Our target is small ribosomal subunit protein bS20 from Synechococcus sp.

Target sequence: MANNKSSKKRVEIGERNRLQNKAYKSALRTLMKRCFTACSAYIEAPGDEAKTTLTTSLNAAFSKIDKAVKRGVMHRNAGAHQKSRLSIAVKRAIEPSVS

Starting nanobody, numbered sequentially along the chain: QVQLQESGGGSVQPGGSLTLSCAASGYAPDVLRTGWFRQAPGKENEGVAAIYIKSGRTTYADSVKGRFTISRDNAKDTVYLRMNSLKPEDTAIYYCASLRFDPEREEYYTYWGQGTQVTVSS

Structure prediction before any mutation:
Amino acid sequence: MANNKSSKKRVEIGERNRLQNKAYKSALRTLMKRCFTACSAYIEAPGDEAKTTLTTSLNAAFSKIDKAVKRGVMHRNAGAHQKSRLSIAVKRAIEPSVS
Amino acid sequence: QVQLQESGGGSVQPGGSLTLSCAASGYAPDVLRTGWFRQAPGKENEGVAAIYIKSGRTTYADSVKGRFTISRDNAKDTVYLRMNSLKPEDTAIYYCASLRFDPEREEYYTYWGQGTQVTVSS
Repeated sequence: MANNKSSKKRVEIGERNRLQNKAYKSALRTLMKRCFTACSAYIEAPGDEAKTTLTTSLNAAFSKIDKAVKRGVMHRNAGAHQKSRLSIAVKRAIEPSVS
Repeated sequence: QVQLQESGGGSVQPGGSLTLSCAASGYAPDVLRTGWFRQAPGKENEGVAAIYIKSGRTTYADSVKGRFTISRDNAKDTVYLRMNSLKPEDTAIYYCASLRFDPEREEYYTYWGQGTQVTVSS
């Protein structure tokens, strides 16, 4: 005889986990886009304020990636790949333009 | 895909002038900065001048300040390098380079032209 309460609870837990993972990935995507936007803004107008915005957005995206890996939402290798993409973009943004 | 084509190179005597053009064609992600680079035989690639598209800000290497002027024609998507008071040490292959962002790939690319020869002989 199937346990309807136990089966219903597993379905509800599975749906909550799926929704939380989707929300987490969407938030990470937003933070990454914000970091790329900050890189482009720094390239167009270098300065202390633009560098602070860039650094803050990079740190926020890194923190979200680390938490995603810790929670099992993202594999460690995927997290490292995303951090590498962000690091490369930041390095290109702060490099001297005429050299 | 963006294609960059330089033109306007040639031979001039010292003190002469040339204007280089860099025309962009094809699909172009957002342009952030377009610049000129040069490479003399046996030397490293050297940045010469750049123009930032949104702000219009320009930068120049110290060796060319006061002699070279970078400008942009928005209507033609063309960047110019006006070179005055040319010296033999300005002899090099000049490359146009465009820093662009591809939002689909979320990557920055530098697109290079094929180069145009500038020779200043004394």

The structures and binding effects we discuss are all model predictions, and experiments might show something different.

We begin in the binder's CDR2 with Ser55Thr. The starting design has no reliable placement on the target, so we can't say what the serine touches. The model suggests that this replacement leaves affinity about where it was. The mutant can't be placed either, and we keep the serine.

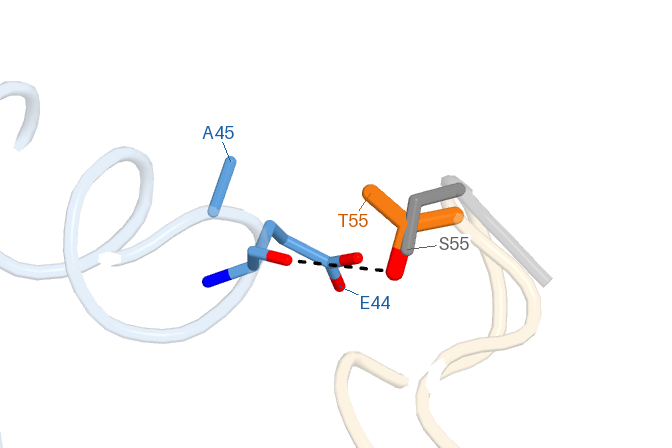
Ser55Thr with target Glu44 and Ala45, showing the old side chain in gray, the new one in orange and target residues in blue. Here and below, any dashes link polar atoms that lie close in one sampled model; the text goes by what most predictions agree on, which may be fewer bonds.

Next come Pro29Gly and Arg33Tyr in CDR1, again with no known contacts to start from. For this mutant, binding probably improves, and it becomes our working design. Tyr33 rests against the target's Ile43, while Gly29 makes no lasting contact. An aromatic ring plausibly suits that hydrophobic neighbor better than a charged arginine, but we can't separate the two replacements.

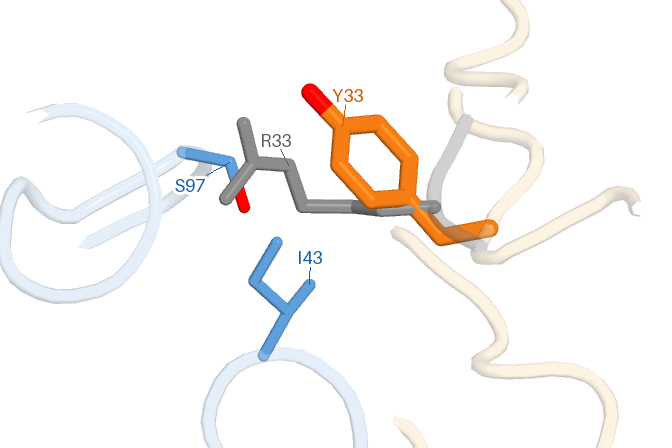
Arg33Tyr with target Ile43 and Ser97.

Now take Lys54Tyr with Tyr108Glu. Lys54, in CDR2, lies against target Glu44 and hydrogen-bonds to it through its own backbone. Tyr108, in CDR3, hydrogen-bonds to the target's Ser40 and the backbone of Phe36 and Ser40, and packs against Ile43, Ala89 and Arg92. Here's the predicted takeaway: binding deteriorates sharply. The model can no longer place the binder reliably. Swapping a well-packed ring for a charge could be costly, as could removing a positive charge beside Glu44.

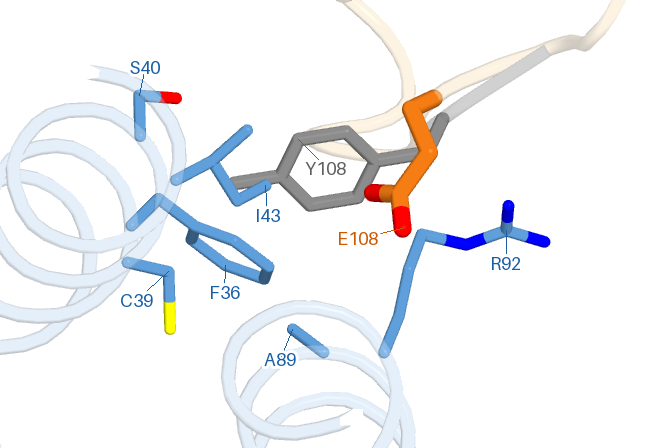
Tyr108Glu, overlaid on the earlier pose, with target Phe36, Ser40, Ile43 and Arg92.

Back on the working design, we combine Tyr33Phe, Tyr52Phe, Ile53Phe and Lys54Asn. Both tyrosines touch target Ile43, Tyr52 and Lys54 touch Glu44, and Ile53 only grazes Glu44. This mutant is predicted to lose affinity, so we set it aside. With no dependable pose, we can't tell whether the missing hydroxyls, the added bulk or the lost charge is responsible.

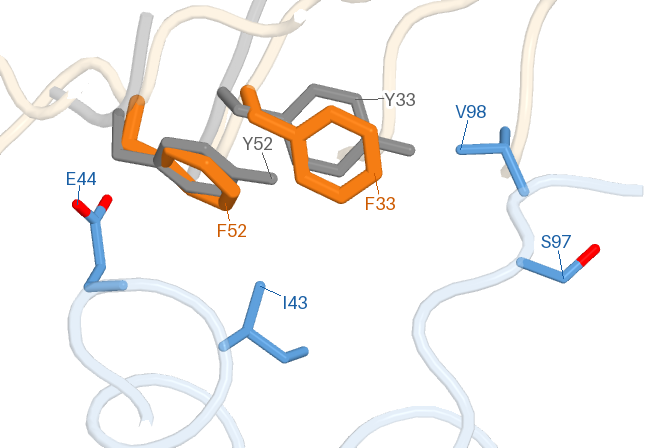
Tyr52Phe and Tyr33Phe with target Ile43, Glu44, Ser97 and Val98.

The next mutant carries Tyr33Ala, Tyr52Gln, Leu99Gln and Tyr108Phe. All four original residues pack against target Ile43, and Tyr108 also has its hydrogen bonds around Ser40. The model says these replacements greatly weaken the interface. No convincing pose emerges. The likely trouble is that we strip hydrophobic cover from Ile43 and remove the hydroxyl at binder position 108 all at once.

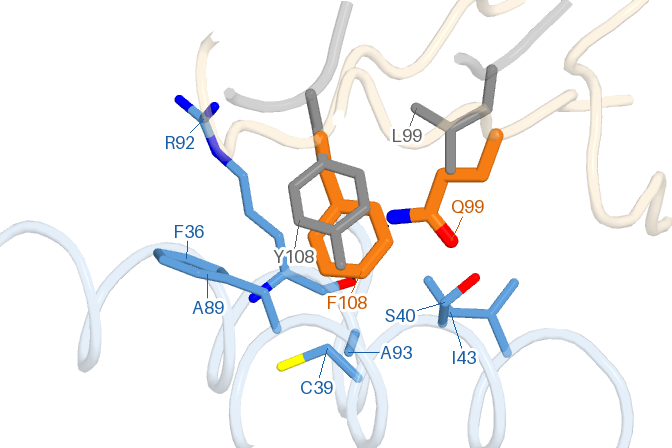
Tyr108Phe and Leu99Gln with target Phe36, Ser40, Ile43 and Arg92.

Now consider Glu106Ile alone, in CDR3. The glutamate leans on target Phe36 and holds Arg85 through a salt bridge and a backbone hydrogen bond. The model suggests that this replacement leaves affinity much higher than before, and we carry it forward. Ile106 keeps the backbone bond and packs against target Arg29, Lys33 and Phe36, while the binder's Glu107 takes over the salt bridge. Arginine and lysine have long hydrocarbon stems, so together with Phe36 they apparently offer isoleucine a greasy surface.

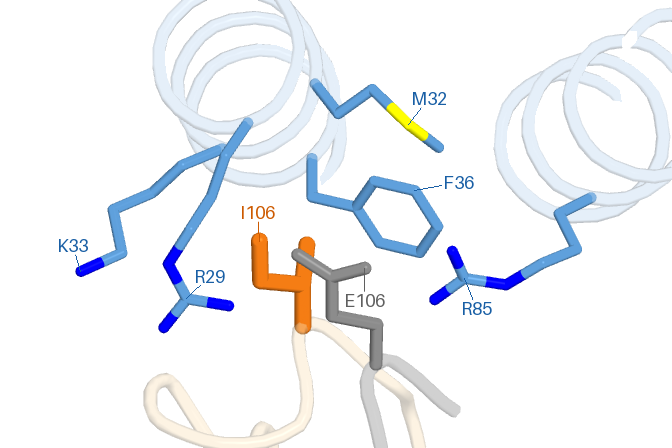
Glu106Ile with target Arg29, Met32, Lys33, Phe36 and Arg85.

From here we try Tyr33Thr with Tyr108His. Tyr33 now just brushes target Ile43 and Ser97, while Tyr108 keeps its hydrogen bonds and packs against Phe36, Cys39 and Ala89. For this mutant, binding probably deteriorates. Thr33 has no stable partner. His108 still meets Phe36 and bonds to Ser40, but loses the target backbone, Cys39 and Ala89. Histidine may be too short, though the threonine could share the blame.

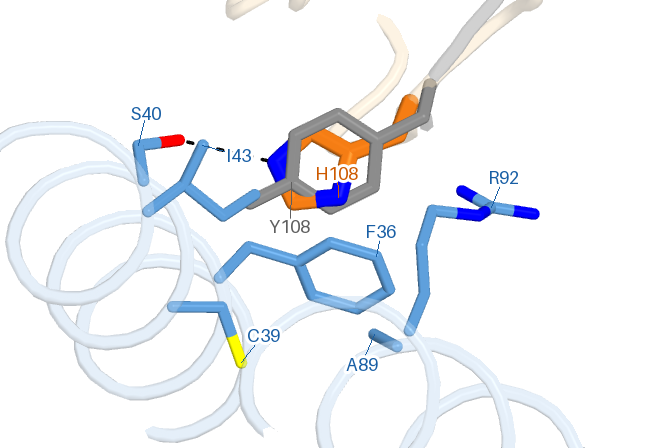
Tyr108His with target Phe36, Cys39, Ser40 and Ala89.

What about Leu32Asn with Tyr108Gly? Leu32, in CDR1, sits against target Ser40 and Ile43, and Tyr108 lies between Phe36, Ser40 and Ala89. The takeaway from the prediction is that binding deteriorates. Asn32 still touches Ile43 and hydrogen-bonds to Ser40, while Gly108 offers only a backbone bond to target Arg92. Those new bonds presumably can't make up for the missing ring.

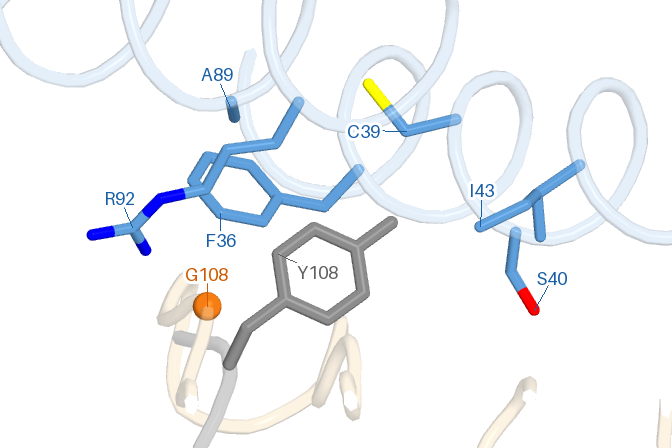
Tyr108Gly with target Phe36, Ser40, Ala89 and Arg92.

We turn to Val31Lys and Ile53Leu. Val31 has no regular partner on the target, and Ile53 barely reaches Glu44. This mutant is expected to keep roughly the same affinity, so the working design stands. Lys31 stays clear of the target, and Leu53 makes a backbone hydrogen bond to Glu44. Both side chains seem peripheral.

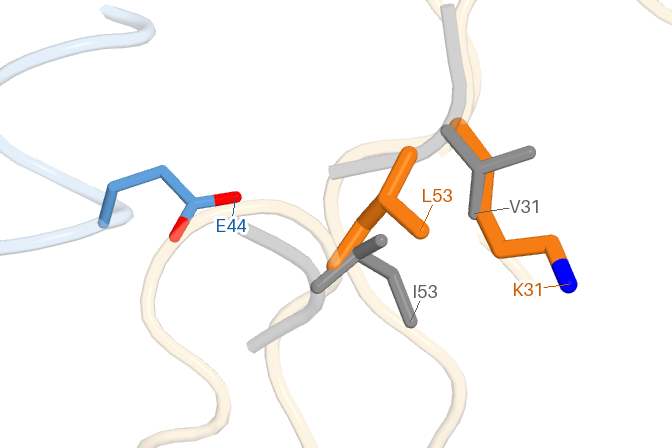
Ile53Leu and Val31Lys with target Glu44.

Next are Leu32Ser, Leu99Trp, Glu104Asp and Tyr108Trp. On the target, Leu32 covers Ser40 and Ile43, Leu99 touches Arg92, the Glu104 backbone bonds to Arg29, and Tyr108 sits by Phe36 and Ser40. The model says this combination severely weakens the interface. The binder's placement becomes uncertain. The tryptophans may crowd the site, and neither supplies tyrosine's hydroxyl, but we can't single out a cause.

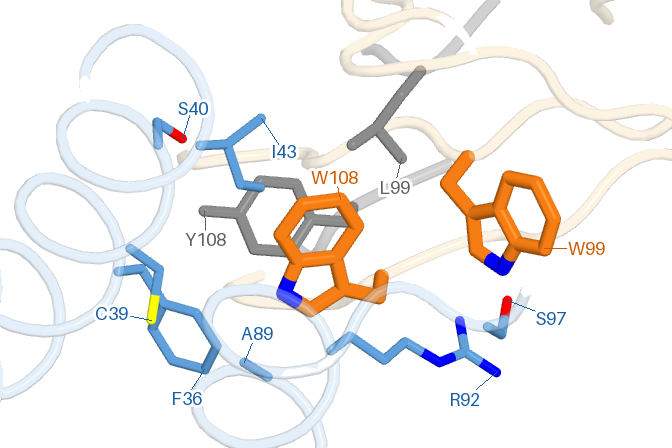
Tyr108Trp and Leu99Trp with target Phe36, Ser40, Ile43 and Arg92.

Then we have Tyr52His, Thr59Asn, Leu99Ser and Pro103Val. Tyr52 packs against target Ile43 and Leu99 against Arg92, while Thr59 skims Val98 and Pro103 skims Arg29 and Lys33. The model suggests that these replacements leave affinity far lower than before. There is no trustworthy pose to inspect, but smaller, more polar residues at binder positions 52 and 99 may give up useful packing.

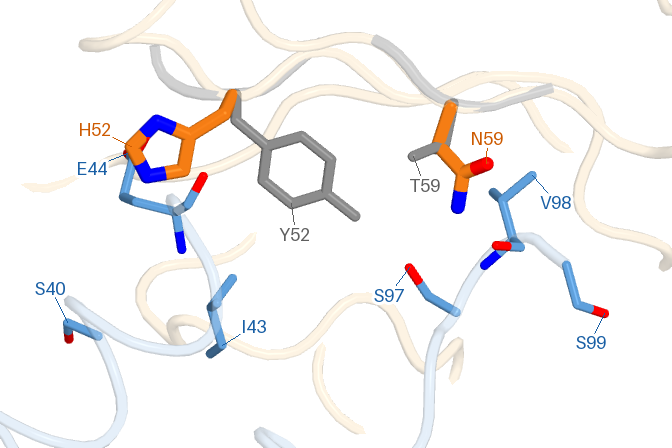
Tyr52His and Thr59Asn, overlaid on the earlier pose, with target Ile43, Glu44 and Val98.

Pro103Val appears again, now with Thr58Leu, Glu107Ile and Thr110Asp. Neither threonine has a steady contact, Pro103 is at the edge of target Lys33, and Glu107 pairs with Arg85. For this mutant, binding probably improves, and all four replacements enter the working design. Val103 packs against Lys33, and Asp110 forms a salt bridge with target Arg92. Ile107 hardly touches Arg85, and Leu58 stays off the target. The binder's framework residue Phe37 also picks up target Ser97 and Val98. The new contacts may outweigh the lost salt bridge, though no replacement earns the credit alone.

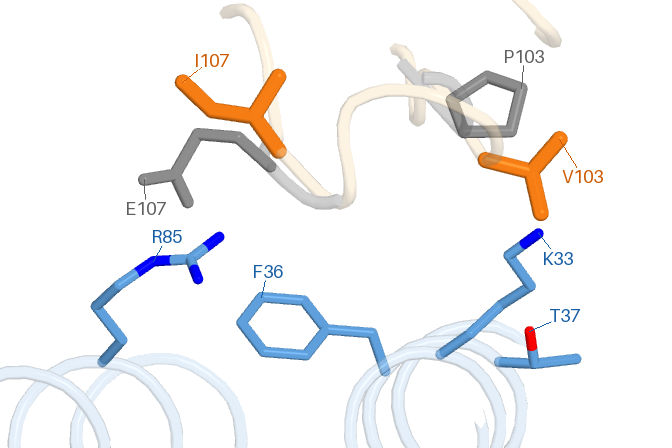
Pro103Val and Glu107Ile with target Lys33, Phe36, Thr37 and Arg85.

On that background we make Arg57Gln and Ile106Leu. Arg57, in CDR2, hydrogen-bonds to the target backbone at Ile43 and Glu44 and rests on Pro46. Ile106 nestles among target Arg29, Met32, Lys33 and Phe36, its backbone bonded to Arg85. Here's the computed takeaway: binding deteriorates badly. The model finds no firm pose. Glutamine lacks arginine's reach and charge, and leucine branches differently from isoleucine, so either could matter.

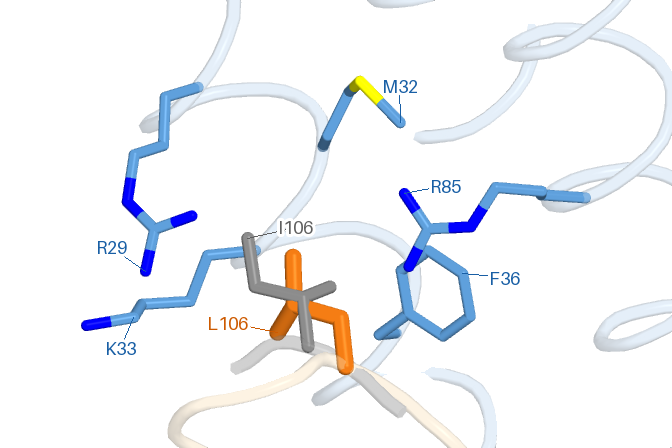
Ile106Leu with target Arg29, Met32, Lys33, Phe36 and Arg85.

The same two residues, with those same contacts, are now changed by Arg57Val and Ile106Trp. This mutant is predicted to lose a great deal of affinity. Trp106 still packs against target Arg29, Met32 and Phe36, but leans on Arg85 without the backbone bond. Val57 scarcely reaches target Glu44, and the binder's Lys54 lets go of it too. Both CDR2 and CDR3 appear to have lost some grip.

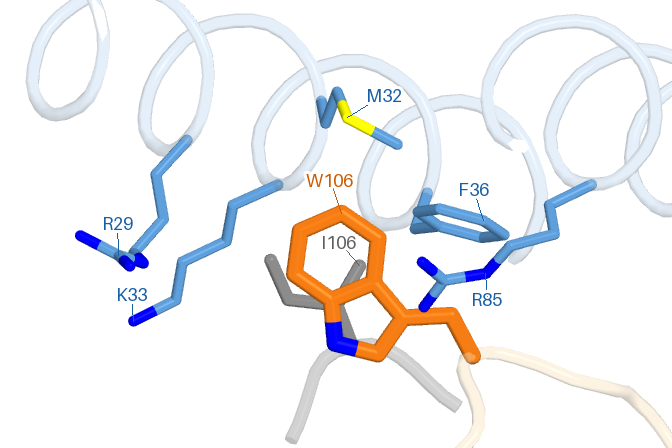
Ile106Trp with target Arg29, Met32, Phe36 and Arg85.

Now look at Leu32Phe by itself. In the working design, this leucine packs against target Ser40. The model says the replacement greatly weakens the interface. Phe32 touches Ile43 as well as Ser40, yet the binder's Ser55 and Tyr108 lose hydrogen bonds to the target backbone at Glu44 and Phe36, respectively. The larger ring may push its neighbors out of position, so extra contact can come at a price.

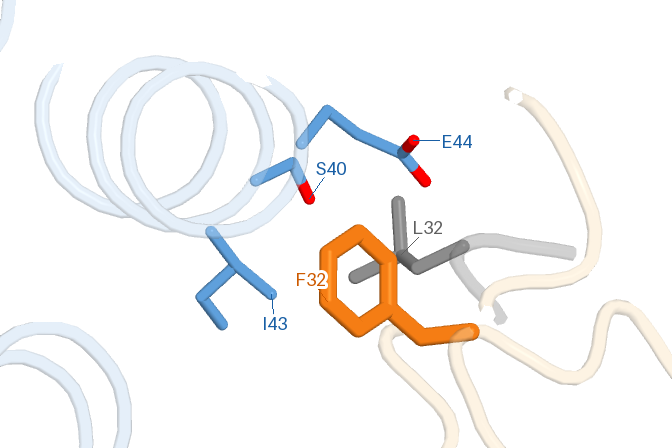
Leu32Phe with target Ser40, Ile43 and Glu44.

Also in CDR1 is Ala28Thr, where the alanine makes no consistent contact with the target. The model suggests that this replacement leaves affinity essentially where it was, and we keep the alanine. Threonine finds no partner either, as we might expect outside the interface.

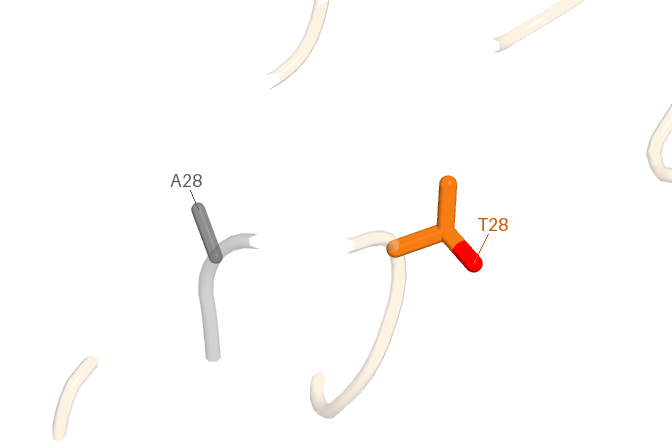
Ala28Thr, with the old binder overlaid on the new pose and no target residue close enough to draw.

We move to Arg57Gly with Phe101Val. Arg57 holds the target backbone at Ile43 and Glu44, and Phe101, in CDR3, packs against Phe36. For this mutant, binding probably deteriorates steeply. Val101 still touches Phe36, but Gly57 loses contact, and the binder's Lys54 and Ser55 lose backbone hydrogen bonds to Glu44. Every mutant lacking Arg57 fares much worse, which suggests it steadies CDR2, although it is never replaced alone.

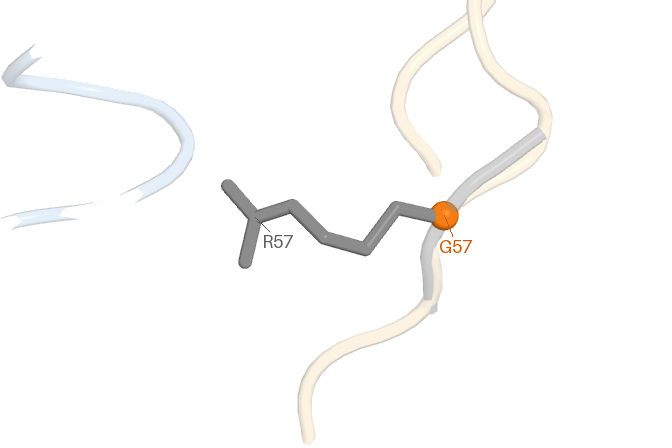
Arg57Gly, with the old binder overlaid on the new pose and no target residue near enough to show.

Now we shorten a CDR3 side chain with Val103Ala. The valine packs against target Lys33. The predicted takeaway is that binding holds about steady, so valine stays. Ala103 only brushes target Arg29 and Lys33, which hints that the valine's packing adds little.

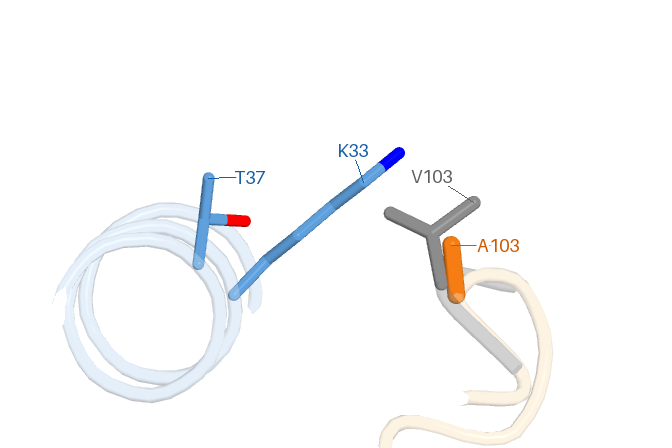
Val103Ala with target Lys33 and Thr37.

Our best design therefore carries Pro29Gly, Arg33Tyr, Thr58Leu, Pro103Val, Glu106Ile, Glu107Ile and Thr110Asp. It is predicted to bind far better than the starting nanobody, and its interface is modelled with confidence.

Final sequence: QVQLQESGGGSVQPGGSLTLSCAASGYAGDVLYTGWFRQAPGKENEGVAAIYIKSGRLTYADSVKGRFTISRDNAKDTVYLRMNSLKPEDTAIYYCASLRFDVERIIYYDYWGQGTQVTVSS

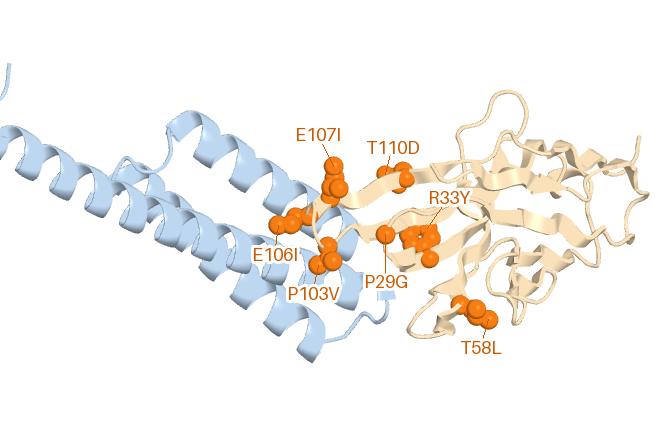
The final complex, with the target in pale blue, the binder in pale orange and side chains that differ from the start as orange spheres.

So what does this target want? In CDR3, the predictions favor a compact hydrophobic side chain at binder position 106, set among target Arg29, Met32, Lys33 and Phe36. Isoleucine there is the clearest gain from a single replacement. They also favor tyrosine at binder position 108, with packing against target Phe36, Ala89 and Arg92 and hydrogen bonds around Ser40. Nearby, the binder's Phe101 and Leu99 cover target Phe36 and Arg92, while its acidic Glu104 and Asp110 pair with Arg29 and Arg92.

In CDR2, the predictions favor keeping Tyr52 against target Ile43, Lys54 and Ser55 hydrogen-bonded to Glu44, and the long, positive Arg57 reaching the target backbone. Binder positions 28, 31, 53 and 103 appear to tolerate the replacements tried. The predictions argue against a bulky ring in place of the binder's Leu32 and, with less certainty because those changes come in groups, against replacing its Tyr52, Arg57, Leu99, Ile106 or Tyr108.